# A nanobody against a glutaredoxin-domain protein

The target was a glutaredoxin domain-containing protein from an Acidobacteriota bacterium. The site comprised its C-terminal helix, rich in leucine and alanine, and a neighbouring strand bearing basic side chains.

Target sequence: MVKLIFYTRQNCHLCAVAKAVVRELQQYHDFQVEIRNVDDHPDWIRAYGDEVPVGIIGDRKVFKYRVKEDQLRLAILAS

Starting nanobody: QVQLVESGGGLVQAGGSLRLSCAASGLTISNSINGWFRQAPGKEREFVAAIGNGGRTSYADSVKGRFTISRDNSKNTQYLQMNSLKPEDTAVYYCAALQLSYSSDDEDKLYWGQGTQVTVSS

Co-folded model of the target and the binder:
């Protein structure tokens, strides 16, 4: 089963938009989402804090800053 | 510079077959996730088929069992074999390639072809 790691932050408009797209795809496609608030860990702030929202599948960054629905769909359906 | 060039579209009678090709340059399709989308007049673009860099395939329910996605890495080309075509398959078909990034500084990047028309007459 494909797992998307979703790095986010509170009070982040782009993160809210990306989360809505991720949840929409989850209603039609079977994949896991692990939500990580970057402010919970210094390593996550350092790696992703300036780019949130960030989506990771395996060791690939499938989106940063803005999510593209067709791109995420391809990554989920064929990973 | 990445280019995706579709070919093989055309007019075909219902029940017939077509094979679409998508030749890539500027990226290596064996290191990408490849796919096809289609857009009929007055409708939003919809997913048709995908093949991952490991060879895993996925299909929309409406085409499952009739369409087959494949690729030839030596020709850097992906294919969509379309059998048992129906009038509702009429659309512009777009190939897509998702260039995979394993760099912490980059993200995956999606590229599109210009589209090829498929028209299925009854």
């Amino acid at each position: 089963m494909v797992k998307l790691i979703f790095y986010t932050r509170q009070n982040c408009h782009l993160c809210a938009v990306a989360k809505a797209v991720v949840r929409e795809l989850q209603q039609y496609h079977d994949f896991q989402v692990e939500i990580r608030n970057v402010d919970d860990h210094p390593d996550w702030i350092r790696a992703y804090g300036d780019e949130v929202p960030v989506g990771i599948i395996g060791d690939r960054k499938v989106f940063k800053y803005r999510v593209k629905e067709d791109q995420l769909r391809l990554a989920i359906l064929a990973s | 510079q990445v280019q995706l060039v579709e070919s093989g579209g055309g007019l075909v009678q219902a029940g017939g077959s077509l094979r679409l090709s998508c030749a890539a340059s500027g990226l290596t399709i064996s290191n990408s996730i490849n796919g096809w989308f289609r857009q009929a007049p007055g409708k939003e673009r919809e997913f048709v088929a995908a093949i991952g860099n490991g060879g895993r395939t996925s299909y929309a329910d409406s085409v499952k069992g009739r369409f087959t996605i494949s690729r030839d890495n030596s020709k850097n080309t992906q294919y969509l074999q379309m059998n048992s075509l129906k009038p509702e398959d009429t659309a512009v078909y777009y190939c897509a390639a998702l260039q995979l990034s394993y760099s912490s500084d980059d993200e995956d990047k999606l590229y599109w072809g210009q589209g090829t028309q498929v028209t299925v007459s009854s």

All structures and changes in binding were computed, with none measured experimentally. Numbering is sequential along each chain rather than by an antibody scheme.

At the start, the nanobody's I33, F37, F47 and L98 lay against the target helix, and its R45 formed a salt bridge with target D70. CDR3 followed the strand, where binder D108 paired with target R60.

## The helix face and its margins

The I51L/L110R mutant was much less likely to bind than the starting design, by the model. Binder I51 had only grazed target A78, while L110 had rested against target D70 and Q71. Arginine might seem a good partner for that aspartate, but the mutant could not be placed reliably, leaving the cause unclear.

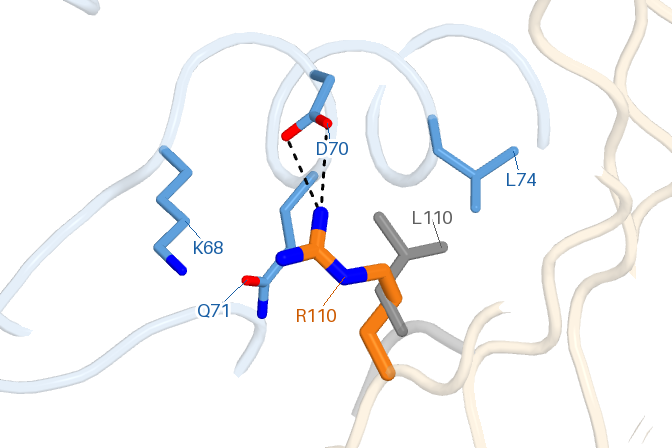
L110R beside target K68, D70, Q71 and L74, with the old side chain gray, the new one orange and target residues blue. Here and below, any dashes link polar atoms that lie close in one sampled model; the description keeps to bonds found in a majority of the models.

Predicted affinity was also much lower for G35K/L100G. Binder G35 had lightly touched target L74, and L100 had leaned on target R60. No dependable pose emerged; lysine may have crowded the helix, or glycine may have cost CDR3 its packing.

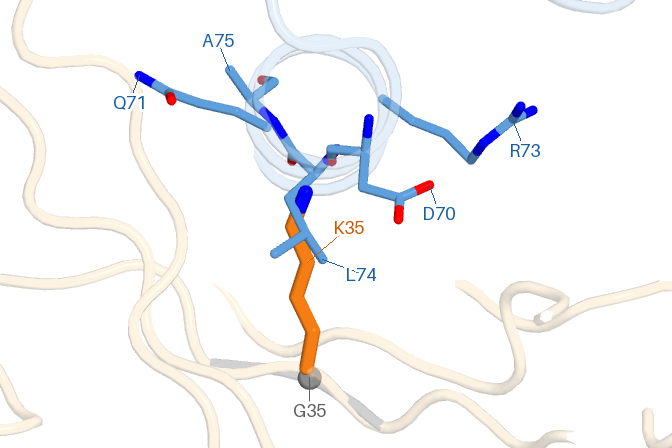
G35K, laid onto the earlier design's pose, facing target D70, Q71, R73, L74 and A75.

A50V/L98R was expected to hurt badly. Binder A50 had sat at the edge of target L74 and A78, and L98 against target Q71 and A75. Burying a charge against the helix could be costly, although without a trustworthy pose I could not separate that from valine's added bulk.

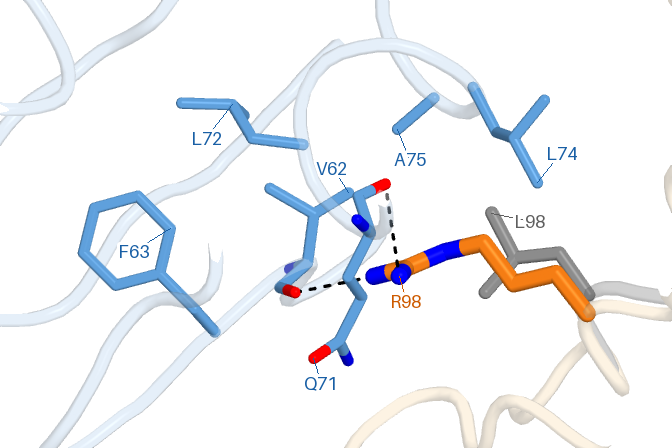
L98R among target V62, F63, Q71, L74 and A75.

## CDR3 along the strand, and contacts on the helix

D106E left predicted affinity about the same. Either acid merely brushed target K61, so the extra methylene probably had little to act on.

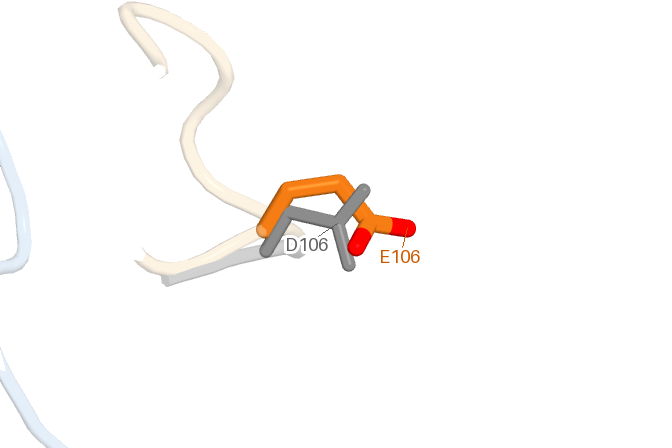
D106E, with no target residue near enough to draw.

For A50S/L100Q, the predicted effect was negative. Binder S50 skimmed target L77 as well as L74 and A78, and Q100 retained leucine's contact with target R60, but binder D108 lost its packing against target V62. Both mutations added polarity without gaining a hydrogen bond to the target, which may have left the cost of shedding water unpaid.

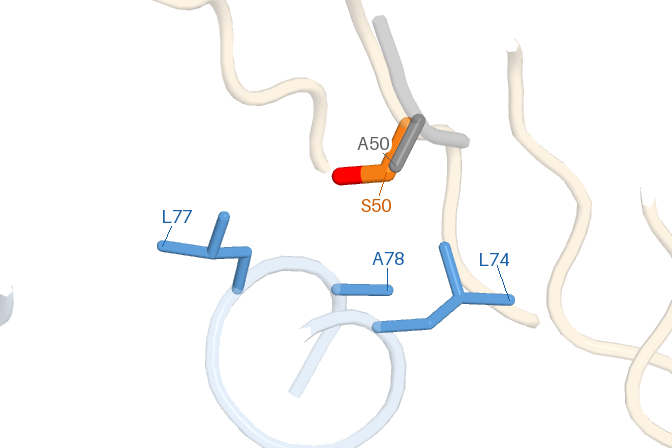
A50S near target L74, L77 and A78.

E107V raised predicted affinity and became the running best. The glutamate had lain along target K61 and K64, hydrogen-bonding to the latter's backbone. Valine gave up target K64 and settled against K61, V62 and F63. Despite the nearby lysines, this stretch apparently suited a compact hydrophobic group better than a flexible acid.

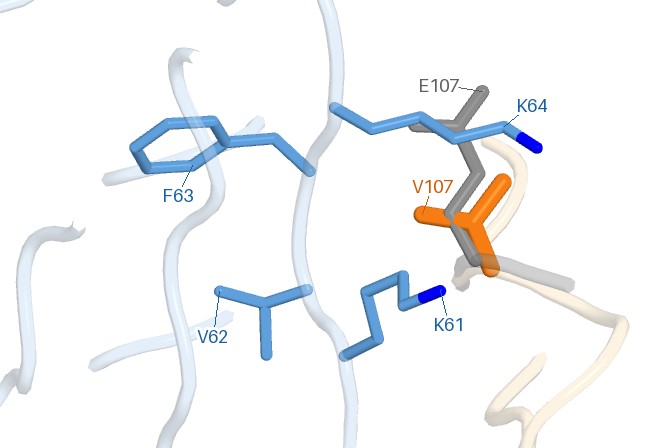
E107V against target K61, V62, F63 and K64.

On that background, R56K/L110R had a strongly negative predicted effect. Binder R56 had made only glancing contact with target V2, L77 and S79, while L110 had rested on target Q71. The mutant had no reliable pose. A second poor result involving L110R cast suspicion on it, though neither isolated it.

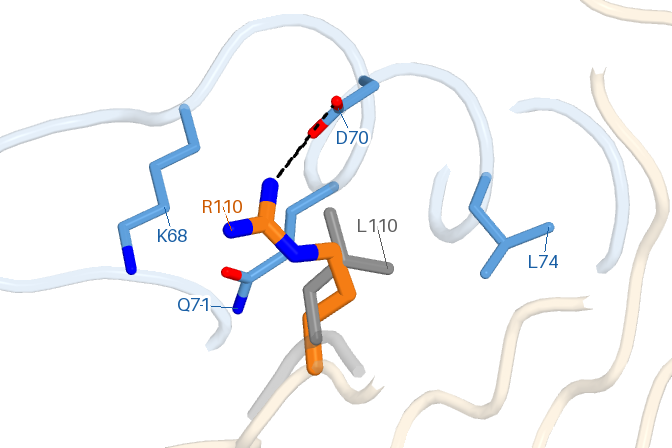
L110R near target K68, D70, Q71 and L74.

S104E was about as likely to bind as the running best, by the model, and was not kept. Both residues hydrogen-bonded to target K61 through their own backbone, which plausibly made the side chain unimportant.

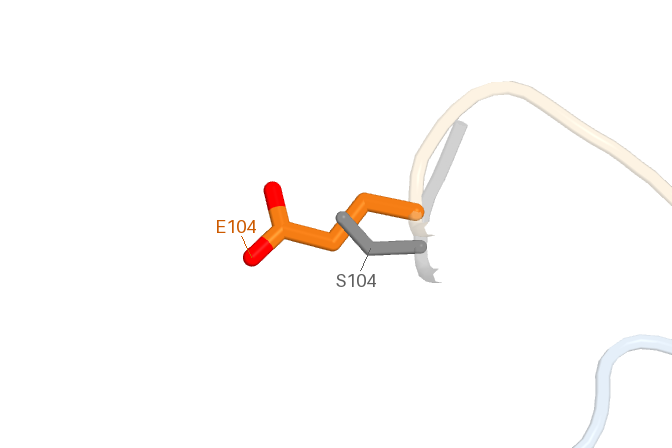
S104E, with no target residue drawn.

V107E/L110P lowered predicted affinity. The restored glutamate regained its bond to the backbone of target K64 but lost V62 and F63, while proline kept contact with target Q71. Undoing the valine could explain the decline, so proline's own effect remained uncertain.

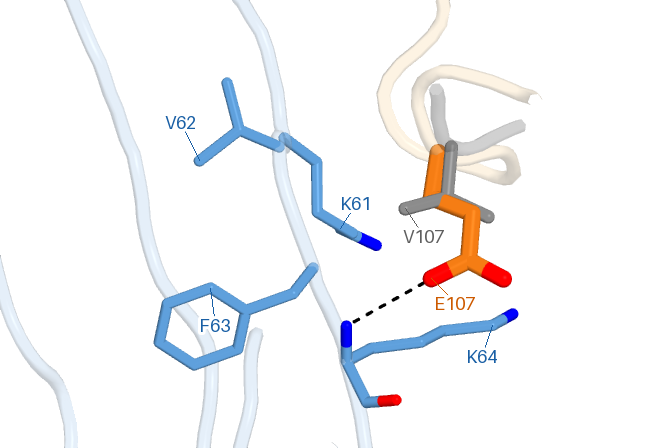
V107E beside target K61, V62, F63 and K64.

## The middle of the helix

L98G alone was expected to hurt greatly. Leucine had fitted against target Q71 and A75, whereas glycine scarcely reached target L74. Binder A50 gained packing against target A78, and binder D108 lost it against target V62. The leucine probably filled a space on the helix that glycine left empty, and may also have steadied CDR3.

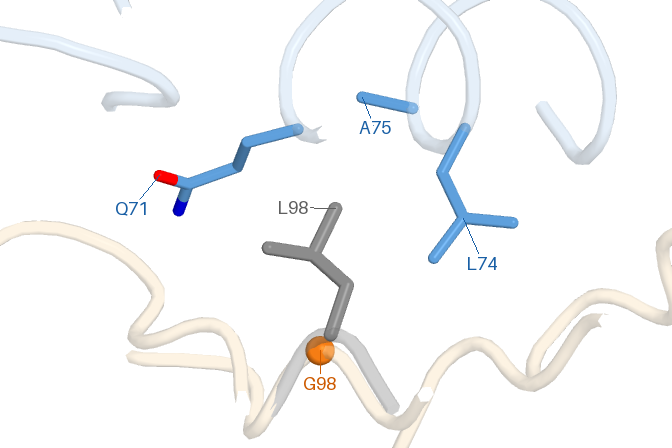
L98G opposite target Q71, L74 and A75.

With A96F/L98F, predicted affinity fell steeply. Binder A96 had just reached target L74, next to where L98 met target Q71 and A75. No convincing complex was obtained. The aromatic rings may have overfilled this space, but either could have been responsible.

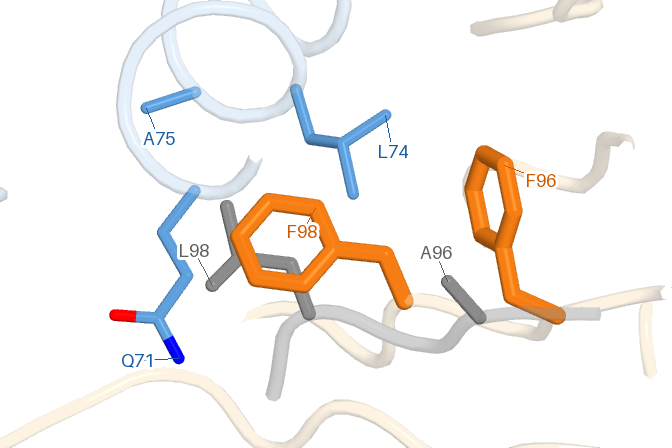
A96F/L98F by target Q71, L74 and A75.

A50S/L110W was far less likely to bind, by the model. Binder A50 had grazed target L74 and L110 had contacted target Q71, but the mutant's placement was too uncertain to read. Both tryptophan's bulk and serine's polarity were plausible liabilities.

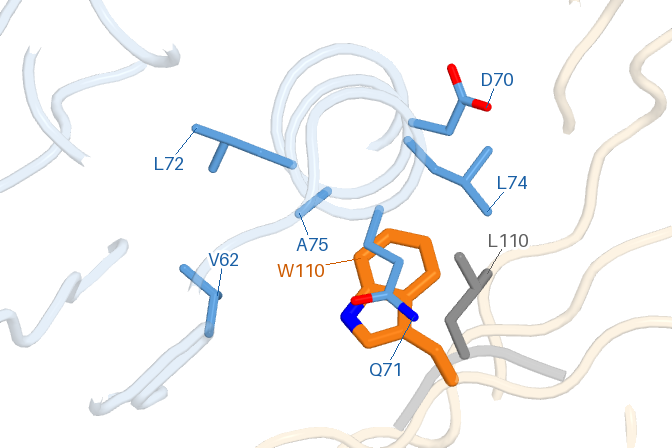
L110W among target V62, D70, Q71, L74 and A75.

The predicted effect of A50G/S103G was strongly positive, and both mutations joined E107V in the running best. Binder G50 lightly touched target L77 as well as L74, while position 103 had no persistent target contact before or after. The larger changes lay elsewhere: binder I33 gained target L77 as binder F47 lost it, and binder N53 formed hydrogen bonds with target S79, including its backbone. Removing a methyl group may have let the helix settle differently, or G103 may have relaxed CDR3; the pair shared the credit.

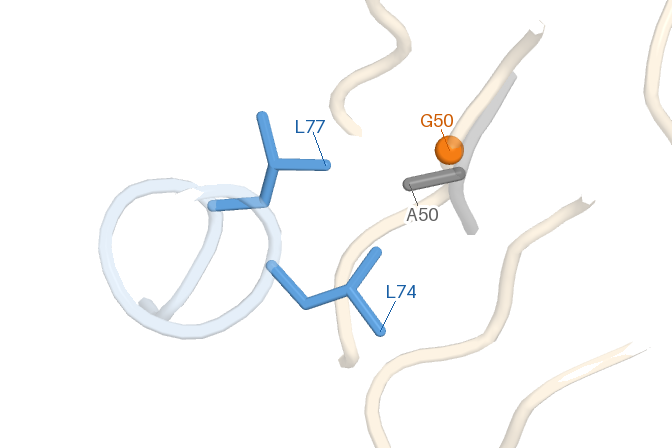
A50G next to target L74 and L77.

## The helix end and the strand–helix junction

N53V/S101L was predicted to be roughly neutral and was not carried forward. Valine lost asparagine's hydrogen bonds to target S79. Binder L101 brushed only target R60, where serine had also reached K61, and binder Y102 gained contact with target D59. Either those bonds were worth little or the other changes compensated.

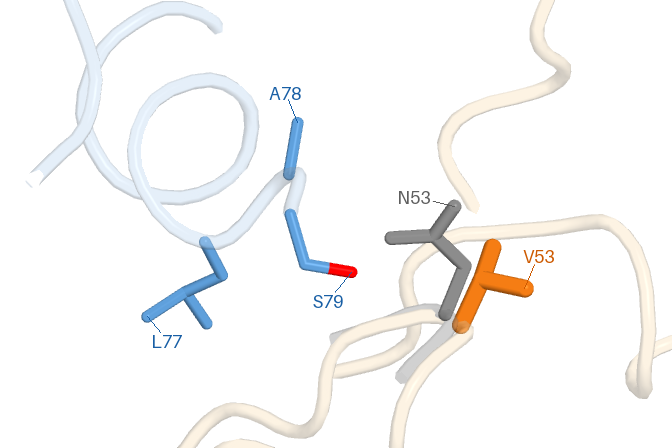
N53V near target L77, A78 and S79.

S58Y/D108N gave much lower predicted affinity. Binder S58 had hydrogen-bonded to target R73 and lain against L77. Binder D108 had joined a salt bridge to target R60 with a backbone bond to K61 and packing against V62. Asparagine would forfeit the charge pairing and tyrosine might crowd the helix, but there was no reliable pose to check either idea.

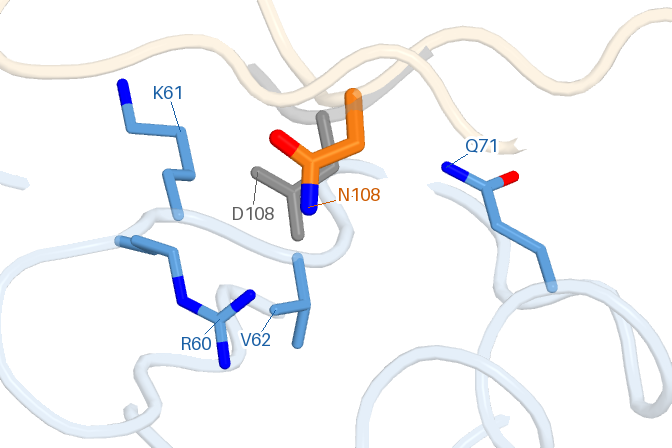
D108N beside target R60, K61, V62 and Q71.

N53V/D108E was expected to hurt. Binder E108 kept the salt bridge and strand contacts, adding packing against target R60 and a bond from its own backbone to target Q71. However, binder V53 and G54 no longer bonded to target S79, I33 lost target A78, and L100 lost target R60. Since N53V had been tolerated alongside S101L, I suspected that the longer acid displaced its surroundings.

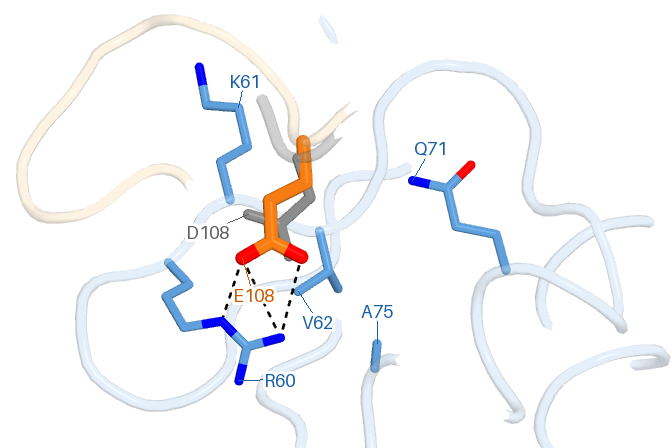
D108E among target R60, K61, V62, Q71 and A75.

I33V/D105K was more likely to bind, by the model, and became the running best. The smaller V33 kept target L74, L77 and A78 but released A75. Binder D105 had grazed target K61, whereas K105 made no lasting contact. Binder L100 gained packing against target A78 and D108 against target R60, although G54 lost its backbone bond to target S79. A subtly better fit seemed plausible, but neither mutation was tested alone.

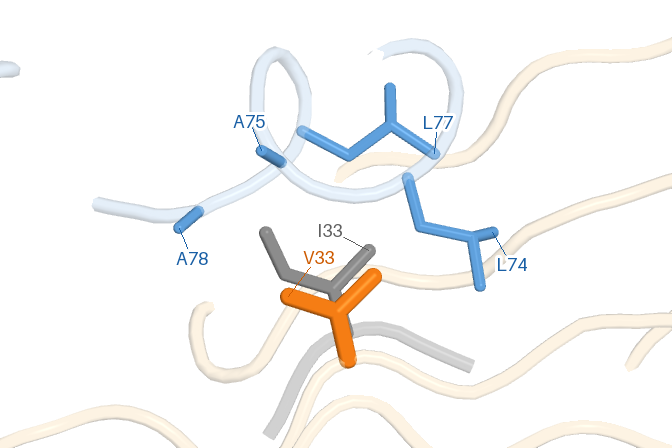
I33V against target L74, A75, L77 and A78.

N53V/L110Y had a large negative predicted effect. Valine lost the bond to the backbone of target S79. Tyrosine kept target Q71, traded D70 for L74 and hydrogen-bonded to the backbone of V62. Meanwhile binder R56, L98 and L100 lost their packing against target L77, Q71 and A78, respectively. The ring may have won its contacts at the expense of the wider interface.

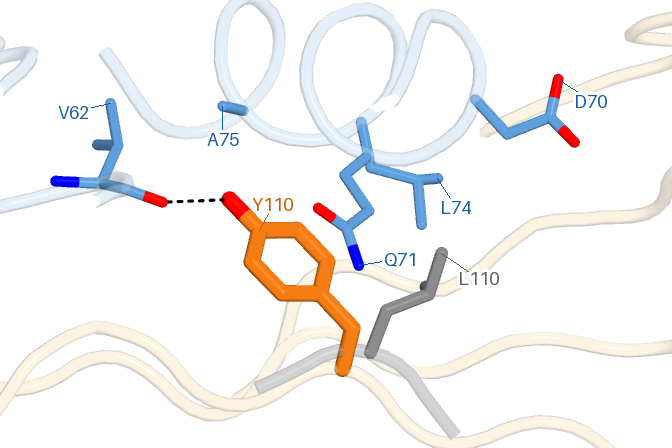
L110Y among target V62, D70, Q71, L74 and A75.

## The whole interface

The best design overall carried I33V/A50G/S103G/D105K/E107V. Its predicted affinity was much higher than the start's, and its interface was modelled with confidence.

Final nanobody: QVQLVESGGGLVQAGGSLRLSCAASGLTISNSVNGWFRQAPGKEREFVAGIGNGGRTSYADSVKGRFTISRDNSKNTQYLQMNSLKPEDTAVYYCAALQLSYGSKDVDKLYWGQGTQVTVSS

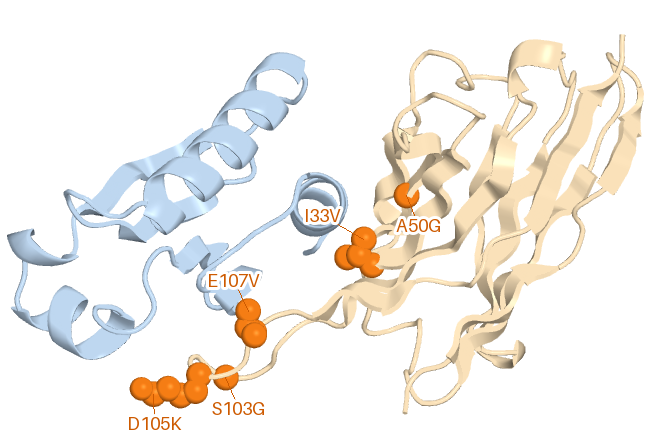
The final complex, with the target pale blue, the binder pale orange and side chains that differ from the start as orange spheres.

On the target helix, the predictions favored moderately sized aliphatic residues at binder positions 33, 98 and 110, with the clearest evidence for L98. Binder F37, F47 and W112 completed that surface, while R45 paired with target D70 and S58 bonded to target R73, though none was varied alone. Along the strand, they favored valine over glutamate at binder position 107, and retained L100 and the short acid D108 against target R60. Glycines at binder positions 50 and 103 were favored as a pair, while 104 and 106 were indifferent to the substitutions tried.

The predictions argued against removing the side chain of binder L98. With the caution due to paired mutations, they also argued against arginine or aromatic rings at binder positions 98 and 110, larger residues at 35, 50 and 58, and neutralizing or lengthening D108.